# Fitting a nanobody to a head decoration protein

How does a binder grip a surface made largely of small polar side chains? This site on the head decoration protein from Xanthomonadaceae spreads serines, threonines and amides across strands and loops, with a pair of leucines and a tyrosine as its main greasy material. Polar groups are already well served by water, so covering them has a cost.

Target sequence: MKSTPITATAFKTGNSPFLRGGSATFSNLSASAATLQGSDTEAGTYTTLATLPATSQTEVQNLPQWIKLSAAGTVYALAG

Starting nanobody: EVQLVESGGGLVQAGGSLRLSCVASGIELGDNLNAWYRQPPGNERDWVATILDEFTAGADSVKGRFTVSRDNAKNTLYLQMNSLEPEDTATYYCWDFYNKIWGQGTLVTVSS

This is the structural model for those sequences.
């Protein structure tokens, strides 16, 4: 299976087949909740899109052009 | 209905190895997000390792020593524990995110 790792480095959603559709399932494999952030521009202000609970999968819709985590984590995007 | 049953716990000497099993019934584990947690005596339940499809993650305290895996033909989640330390003493639980269920736990005791 293929996935897109999501890190604290901004990632352009159009660059992933799992993200370019504007929604995706984000899988957090670790015990620490992760904060998914987004922006319409790479250098813009990032705002919270979702909290991804520990050991969970969360569907997120209406993804902007750029996303990242607020801190390093173990999160993958899979097609939603 | 849906049930997770852990087994394979017991008494083991420090440095030893043990393999835990978690058999699912009433559902198929498939590629679901599954995890192992542990609860040391008198402490909170702590995360150990997670498997989702081919991807795995593990807590820093067990990294390199414990390996989570899954055998879908047997509908069973595994935790291979190597280089066991007394601090690994705990009741080990399996977790299924999709159905939001825990197993009943299996006790692992590591003696020095």

Every structure and binding outcome here is a computed prediction, and nothing has been measured in an experiment. Residues are numbered sequentially along each chain, without an antibody scheme.

At the start, the nanobody's Leu33, Tyr37 and Phe97 cover the target's Thr55 to Gln57 stretch, and its Trp47 rests on target Ser30 and Ala31. In CDR2, the second binding loop, Thr50, Leu52 and Ala57 gather around target Leu29, while Phe55 reaches target Tyr76. Each round makes changes to the template, meaning the best nanobody so far.

## Round 1

Is aspartate in place of Glu54, with leucine in place of Phe55, harmful or helpful? Helpful, the prediction says.

In CDR2, Glu54 only grazes target Met1, and the shorter aspartate makes no lasting contact. Phe55 lies against target Ser3 and Tyr76, whereas leucine keeps just Tyr76. An aromatic ring thus seems unnecessary, though the contacts do not explain the gain. Both changes enter the template.

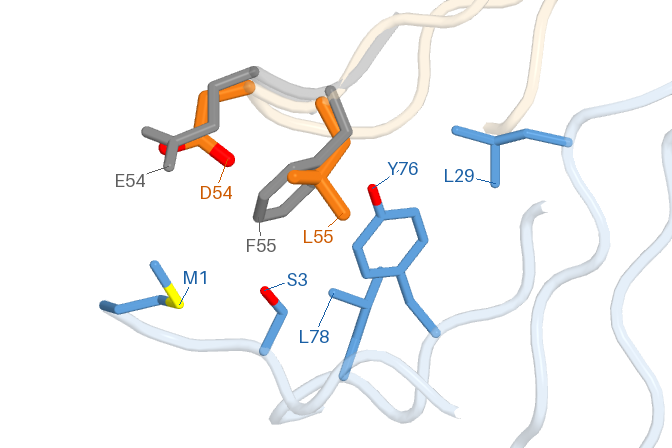
Leucine in place of Phe55 and aspartate in place of Glu54, with old side chains gray, new ones orange, and target residues including Met1, Ser3 and Tyr76 blue. Dashes in these pictures mark polar contacts in a single prediction; a bond that most other predictions lack is treated as absent in the text.

## Round 2

With asparagine in place of Leu52 and phenylalanine in place of Leu55, is this a worse binder than the template? Yes, it is predicted to bind far worse.

Phe55 regains its contact with target Ser3. Asn52 trades leucine's packing against target Leu29 and Leu78 for hydrogen bonds to target Ser27 and Gln57. Bonds that compete with water may be poor payment for lost hydrophobic contact, although Phe55 could share the blame. The template stands.

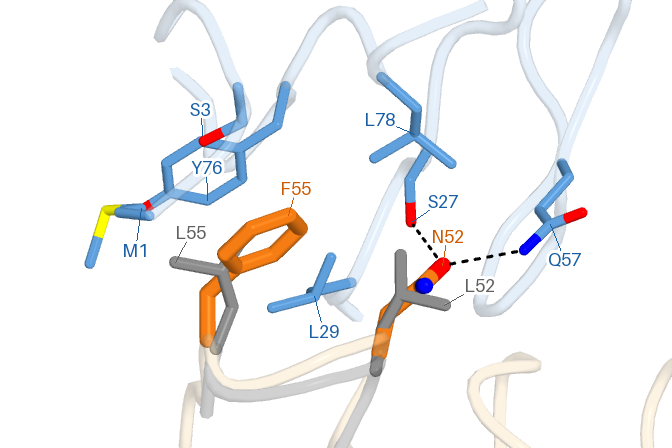
Asparagine in place of Leu52 and phenylalanine in place of Leu55, near target Ser27, Leu29, Gln57 and Tyr76.

## Round 3

Aspartate in place of Leu52 and serine in place of Thr56: keep or toss? Toss; predicted binding worsens sharply.

The template's Leu52 meets target Leu29 and Leu78, while its Thr56 merely brushes Leu29. The variant has no reliable placement on the target. A charge beside two leucines is the likelier problem, since a carboxylate is costly to pull from water.

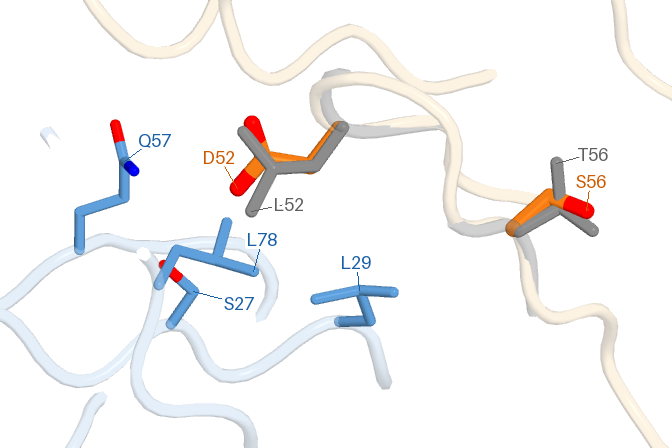
Aspartate in place of Leu52 and serine in place of Thr56, laid onto the template's pose near target Leu29 and Leu78.

## Round 4

Does tyrosine in place of Leu33, with glycine in place of Thr50, harm or help? It does great harm to modelled binding.

Leu33, in CDR1, lies across target Thr55, Ser56 and Gln57. The binder's Thr50 touches target Leu29 and hydrogen-bonds to its backbone. Glycine removes that side chain and tyrosine may crowd its own spot, but the variant's position is too uncertain to show either effect.

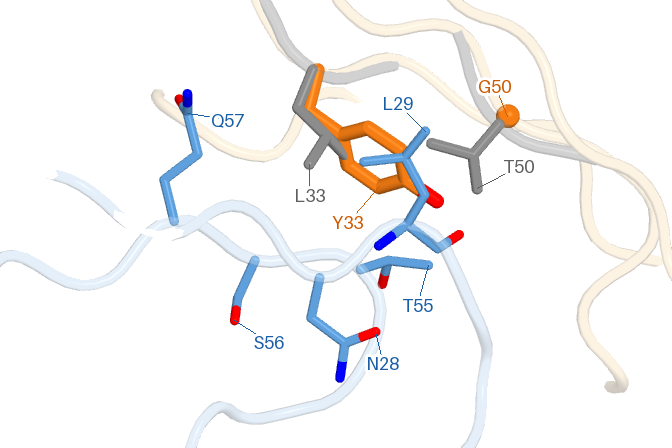
Tyrosine in place of Leu33 and glycine in place of Thr50, overlaid on the template's pose near target Leu29, Thr55 and Gln57.

## Round 5

Is the nanobody worse than the template with tyrosine in place of Leu33 and tryptophan in place of Phe97? Yes, much weaker binding is expected.

Leu33 and CDR3's Phe97 both press on target Ser56 and Gln57. With both enlarged, no trustworthy complex emerges, perhaps because the extra bulk holds the surfaces apart.

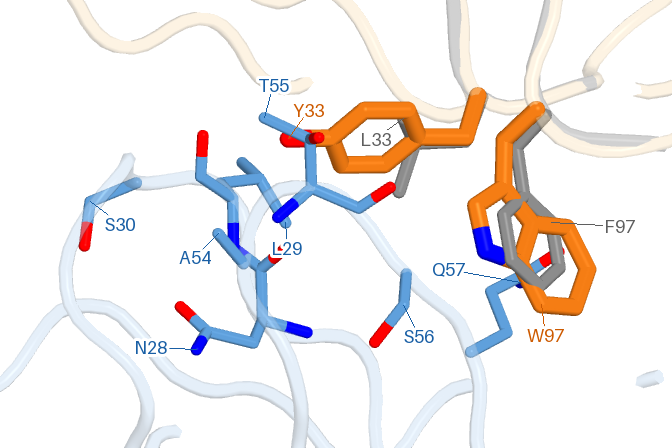
Tyrosine in place of Leu33 and tryptophan in place of Phe97, set onto the template's pose beside target Ser56 and Gln57.

## Round 6

Tryptophan in place of Leu33 and aspartate in place of Leu55: keep or toss? Toss; computed binding falls steeply.

The variant cannot be placed with confidence. Judging from the old contacts, a double ring must fit where leucine meets target Thr55 to Gln57, and a charge replaces the greasy contact with target Tyr76. Either could be damaging.

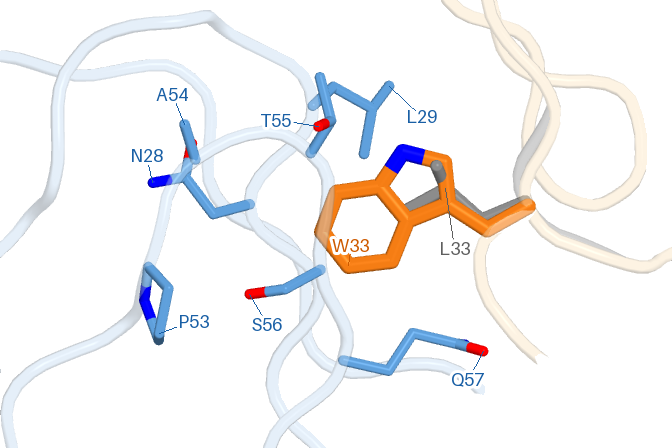
Tryptophan in place of Leu33, laid onto the template's pose by target Thr55, Ser56 and Gln57.

## Round 7

Is threonine in place of Leu55, with arginine in place of Phe97, harmful or helpful? Very harmful, by prediction.

Threonine offers target Tyr76 less hydrocarbon than leucine does. Arginine brings a flexible, charged chain where a flat ring covered target Ser56 and Gln57. Lost packing is a plausible cause, though the new contacts remain unresolved.

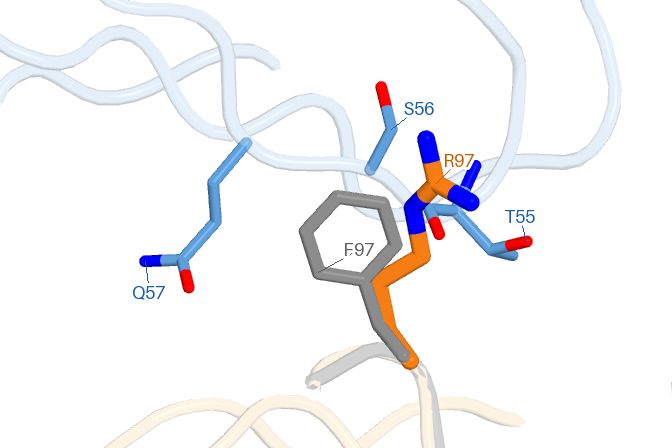
Arginine in place of Phe97, overlaid on the template's pose by target Thr55, Ser56 and Gln57.

## Round 8

Do glycine in place of Leu33 and arginine in place of Trp95 make a worse binder than the template? Yes, modelled binding is far poorer.

Glycine has no side chain to lay across target Thr55 to Gln57. Trp95, in CDR3, only skims target Thr55, but it might support neighbouring binder residues. No dependable pose is available to separate these possibilities.

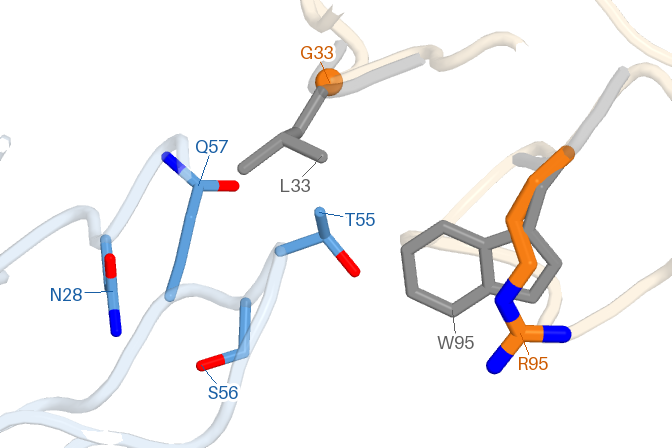
Glycine in place of Leu33 and arginine in place of Trp95, set onto the template's pose near target Thr55, Ser56 and Gln57.

## Round 9

Lysine in place of Thr50 and glutamate in place of Leu55: keep or toss? Toss; expected binding is much worse.

The variant finds no convincing position. Lysine is probably too long to reproduce threonine's bond to the backbone of target Leu29, and glutamate seems a poor substitute for leucine against target Tyr76.

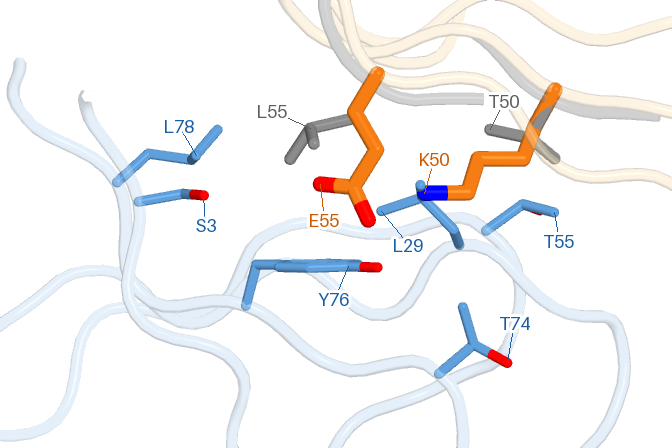
Lysine in place of Thr50 and glutamate in place of Leu55, laid onto the template's pose near target Leu29 and Tyr76.

## Round 10

Is tryptophan in place of Ala57, with serine in place of Trp95, harmful or helpful? Severely harmful, according to the computation.

Ala57, in CDR2, sits against target Leu29 with only a methyl group, so tryptophan may have no room. Serine meanwhile removes a large ring lightly touching target Thr55. The resulting complex is too uncertain to tell which matters more.

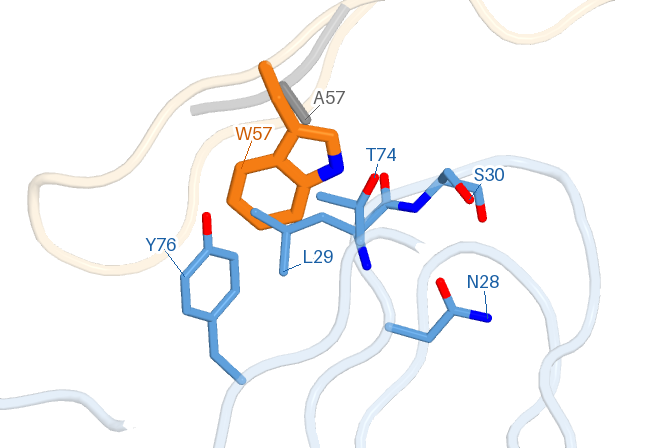
Tryptophan in place of Ala57, overlaid on the template's pose near target Leu29, Thr74 and Tyr76.

## Round 11

With lysine in place of Gly30 and tyrosine in place of Gly58, is this a worse binder than the template? No, it is predicted to bind better.

Neither position, in CDR1 and CDR2 respectively, touches the target steadily before or after, and the binder's Leu52 even loses its contact with target Leu29. The contacts do not account for the gain. Replacing flexible glycines might steady the loops, but that is conjecture. Both changes join the template.

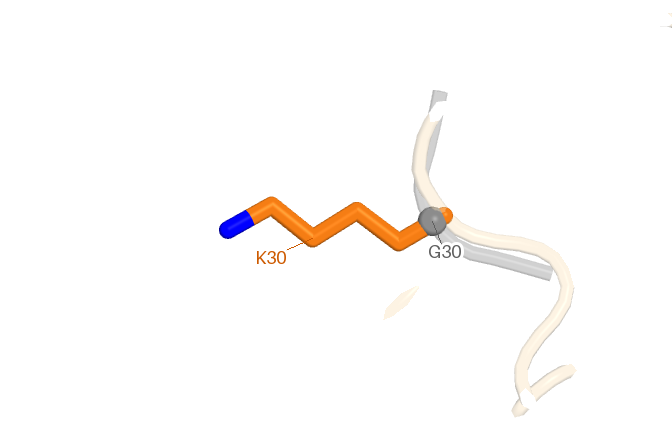
Lysine in place of Gly30, with no target residue near enough to draw.

## Round 12

Leucine in place of Thr50 and valine in place of Thr56: keep or toss? Toss; computed binding drops a long way.

Both changes strip a hydroxyl from CDR2, and no reliable pose remains. Valine roughly preserves the shape of Thr56, which hardly meets target Leu29. Suspicion therefore falls more on Leu50, whose side chain cannot hydrogen-bond to the target backbone.

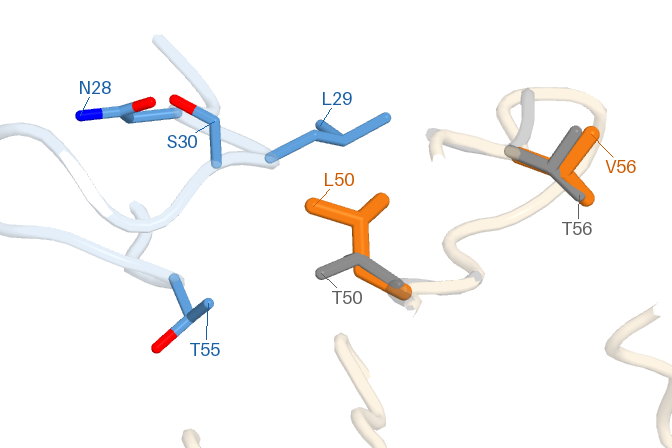
Leucine in place of Thr50 and valine in place of Thr56, set onto the template's pose near target Asn28, Leu29 and Ser30.

## Round 13

Does asparagine in place of Ala35, with histidine in place of Phe97, harm or help? It harms predicted binding greatly.

In CDR1, Asn35 presses on target Thr55, which alanine only grazed. His97 keeps the contacts with target Ser56 and Gln57 and adds a hydrogen bond to the latter's backbone. Elsewhere, the binder's Trp47 gains packing on target Thr55 while its Tyr37 loses it. That shift, or the cost of burying polar groups, may outweigh the additions, but the contacts give no clear answer.

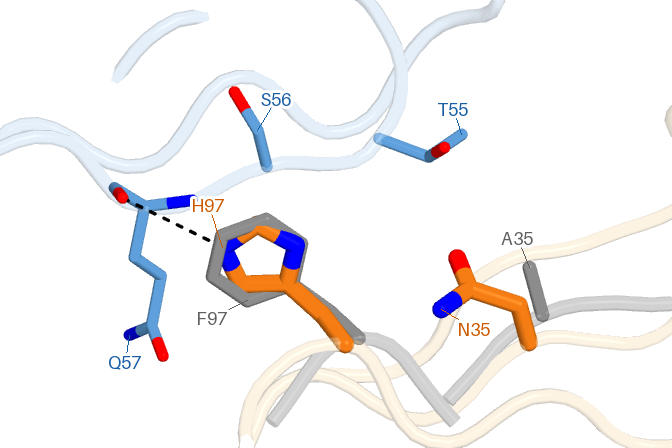
Asparagine in place of Ala35 and histidine in place of Phe97, beside target Thr55, Ser56 and Gln57.

## Round 14

Is the nanobody worse than the template with valine in place of Leu33 and methionine in place of Leu52? Yes, it is expected to bind far less well.

Both side chains stay hydrophobic, yet the variant's placement becomes doubtful. Valine may fall short of target Thr55 to Gln57, and flexible methionine may sit less snugly on target Leu78. Shape appears to matter at one position at least.

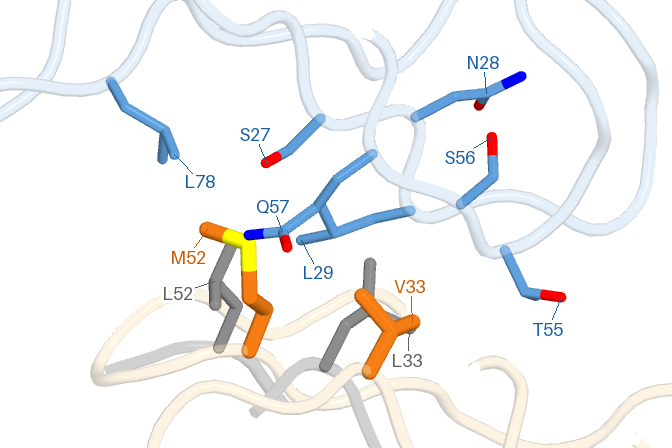
Valine in place of Leu33 and methionine in place of Leu52, near target Thr55, Gln57 and Leu78.

## Round 15

Tryptophan in place of Asp54 and valine in place of Ala57: keep or toss? Toss; modelled binding suffers badly.

Asp54 has no stable partner on the target, whereas Ala57 rests on target Leu29. The variant yields no credible complex. Even valine may be too bulky, in line with round 10, though the new tryptophan cannot be cleared.

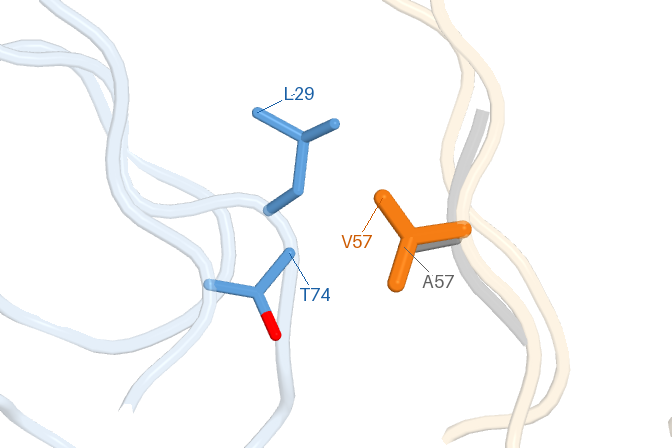
Valine in place of Ala57, laid onto the template's pose by target Leu29 and Thr74.

## Round 16

Is valine in place of Leu33, with glutamine in place of Phe97, harmful or helpful? Strongly harmful, the prediction suggests.

Of the side chains covering target Ser56 and Gln57, one is shortened and the other exchanges its ring for an amide. That cover probably loosens, although the variant settles into no clear position.

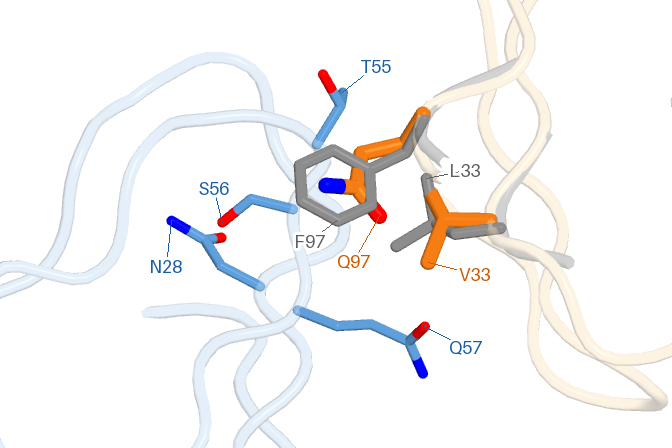
Valine in place of Leu33 and glutamine in place of Phe97, near target Thr55, Ser56 and Gln57.

## Round 17

Do glutamine in place of Thr50 and tyrosine in place of Phe97 make a worse binder than the template? Yes, computed binding is far weaker.

Glutamine can form hydrogen bonds but may overshoot the backbone of target Leu29. Tyrosine adds a hydroxyl that may lack room near target Ser56 and Gln57. Without a secure pose, neither change can be singled out.

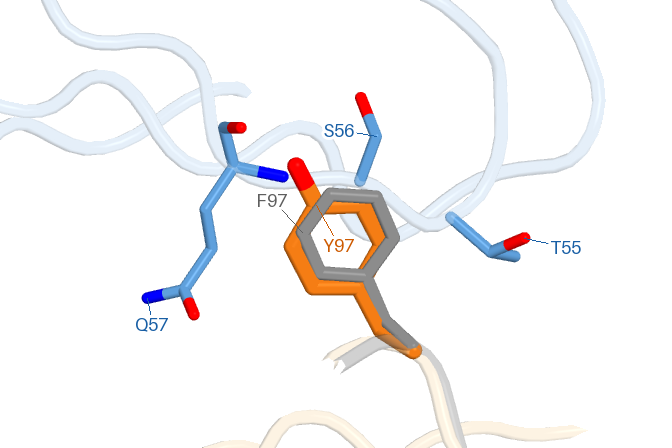
Tyrosine in place of Phe97, overlaid on the template's pose near target Thr55, Ser56 and Gln57.

## What this target wants

The best design comes from round 11. It carries lysine in place of Gly30, aspartate in place of Glu54, leucine in place of Phe55 and tyrosine in place of Gly58. It is predicted to bind far better than the starting nanobody, with moderate confidence in its interface.

Final nanobody: EVQLVESGGGLVQAGGSLRLSCVASGIELKDNLNAWYRQPPGNERDWVATILDDLTAYADSVKGRFTVSRDNAKNTLYLQMNSLEPEDTATYYCWDFYNKIWGQGTLVTVSS

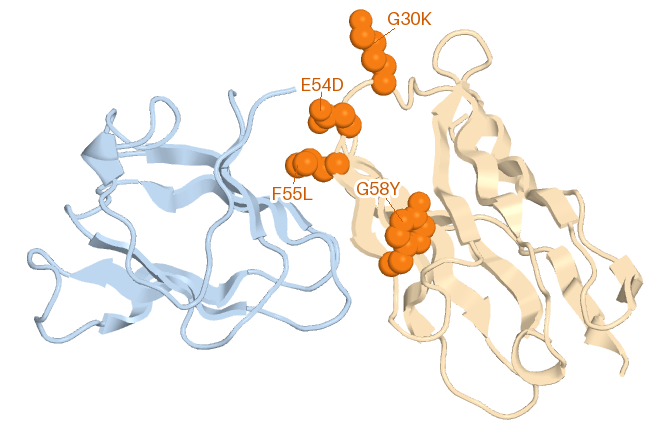
The whole final complex, with the target pale blue, the binder pale orange and side chains that differ from the start as orange spheres.

The predictions favor close-fitting, mostly hydrophobic side chains, even over polar parts of the site. The binder's Leu33 and Phe97 cover target Ser56 and Gln57, with Leu33 also reaching Thr55. From the framework, Tyr37 touches and hydrogen-bonds to target Thr55, and Trp47 lies on target Ser30 and Ala31, though no round tests either aromatic.

In CDR2, they favor a short hydrogen-bonding threonine at 50 for the backbone of target Leu29, and a small alanine at 57 against the same residue. Leucine suits position 52, on target Leu78, and position 55, on target Tyr76 and Leu78.

They disfavor charge at the tested contact positions, resizing Leu33, enlarging Ala57, and bulkier or more polar replacements for Phe97. Extra hydrogen bonds are no guarantee of improvement. Because every change comes paired with another, each of these preferences is an inference. Overall, the predictions favor preserving the central contacts and varying the loop positions around them.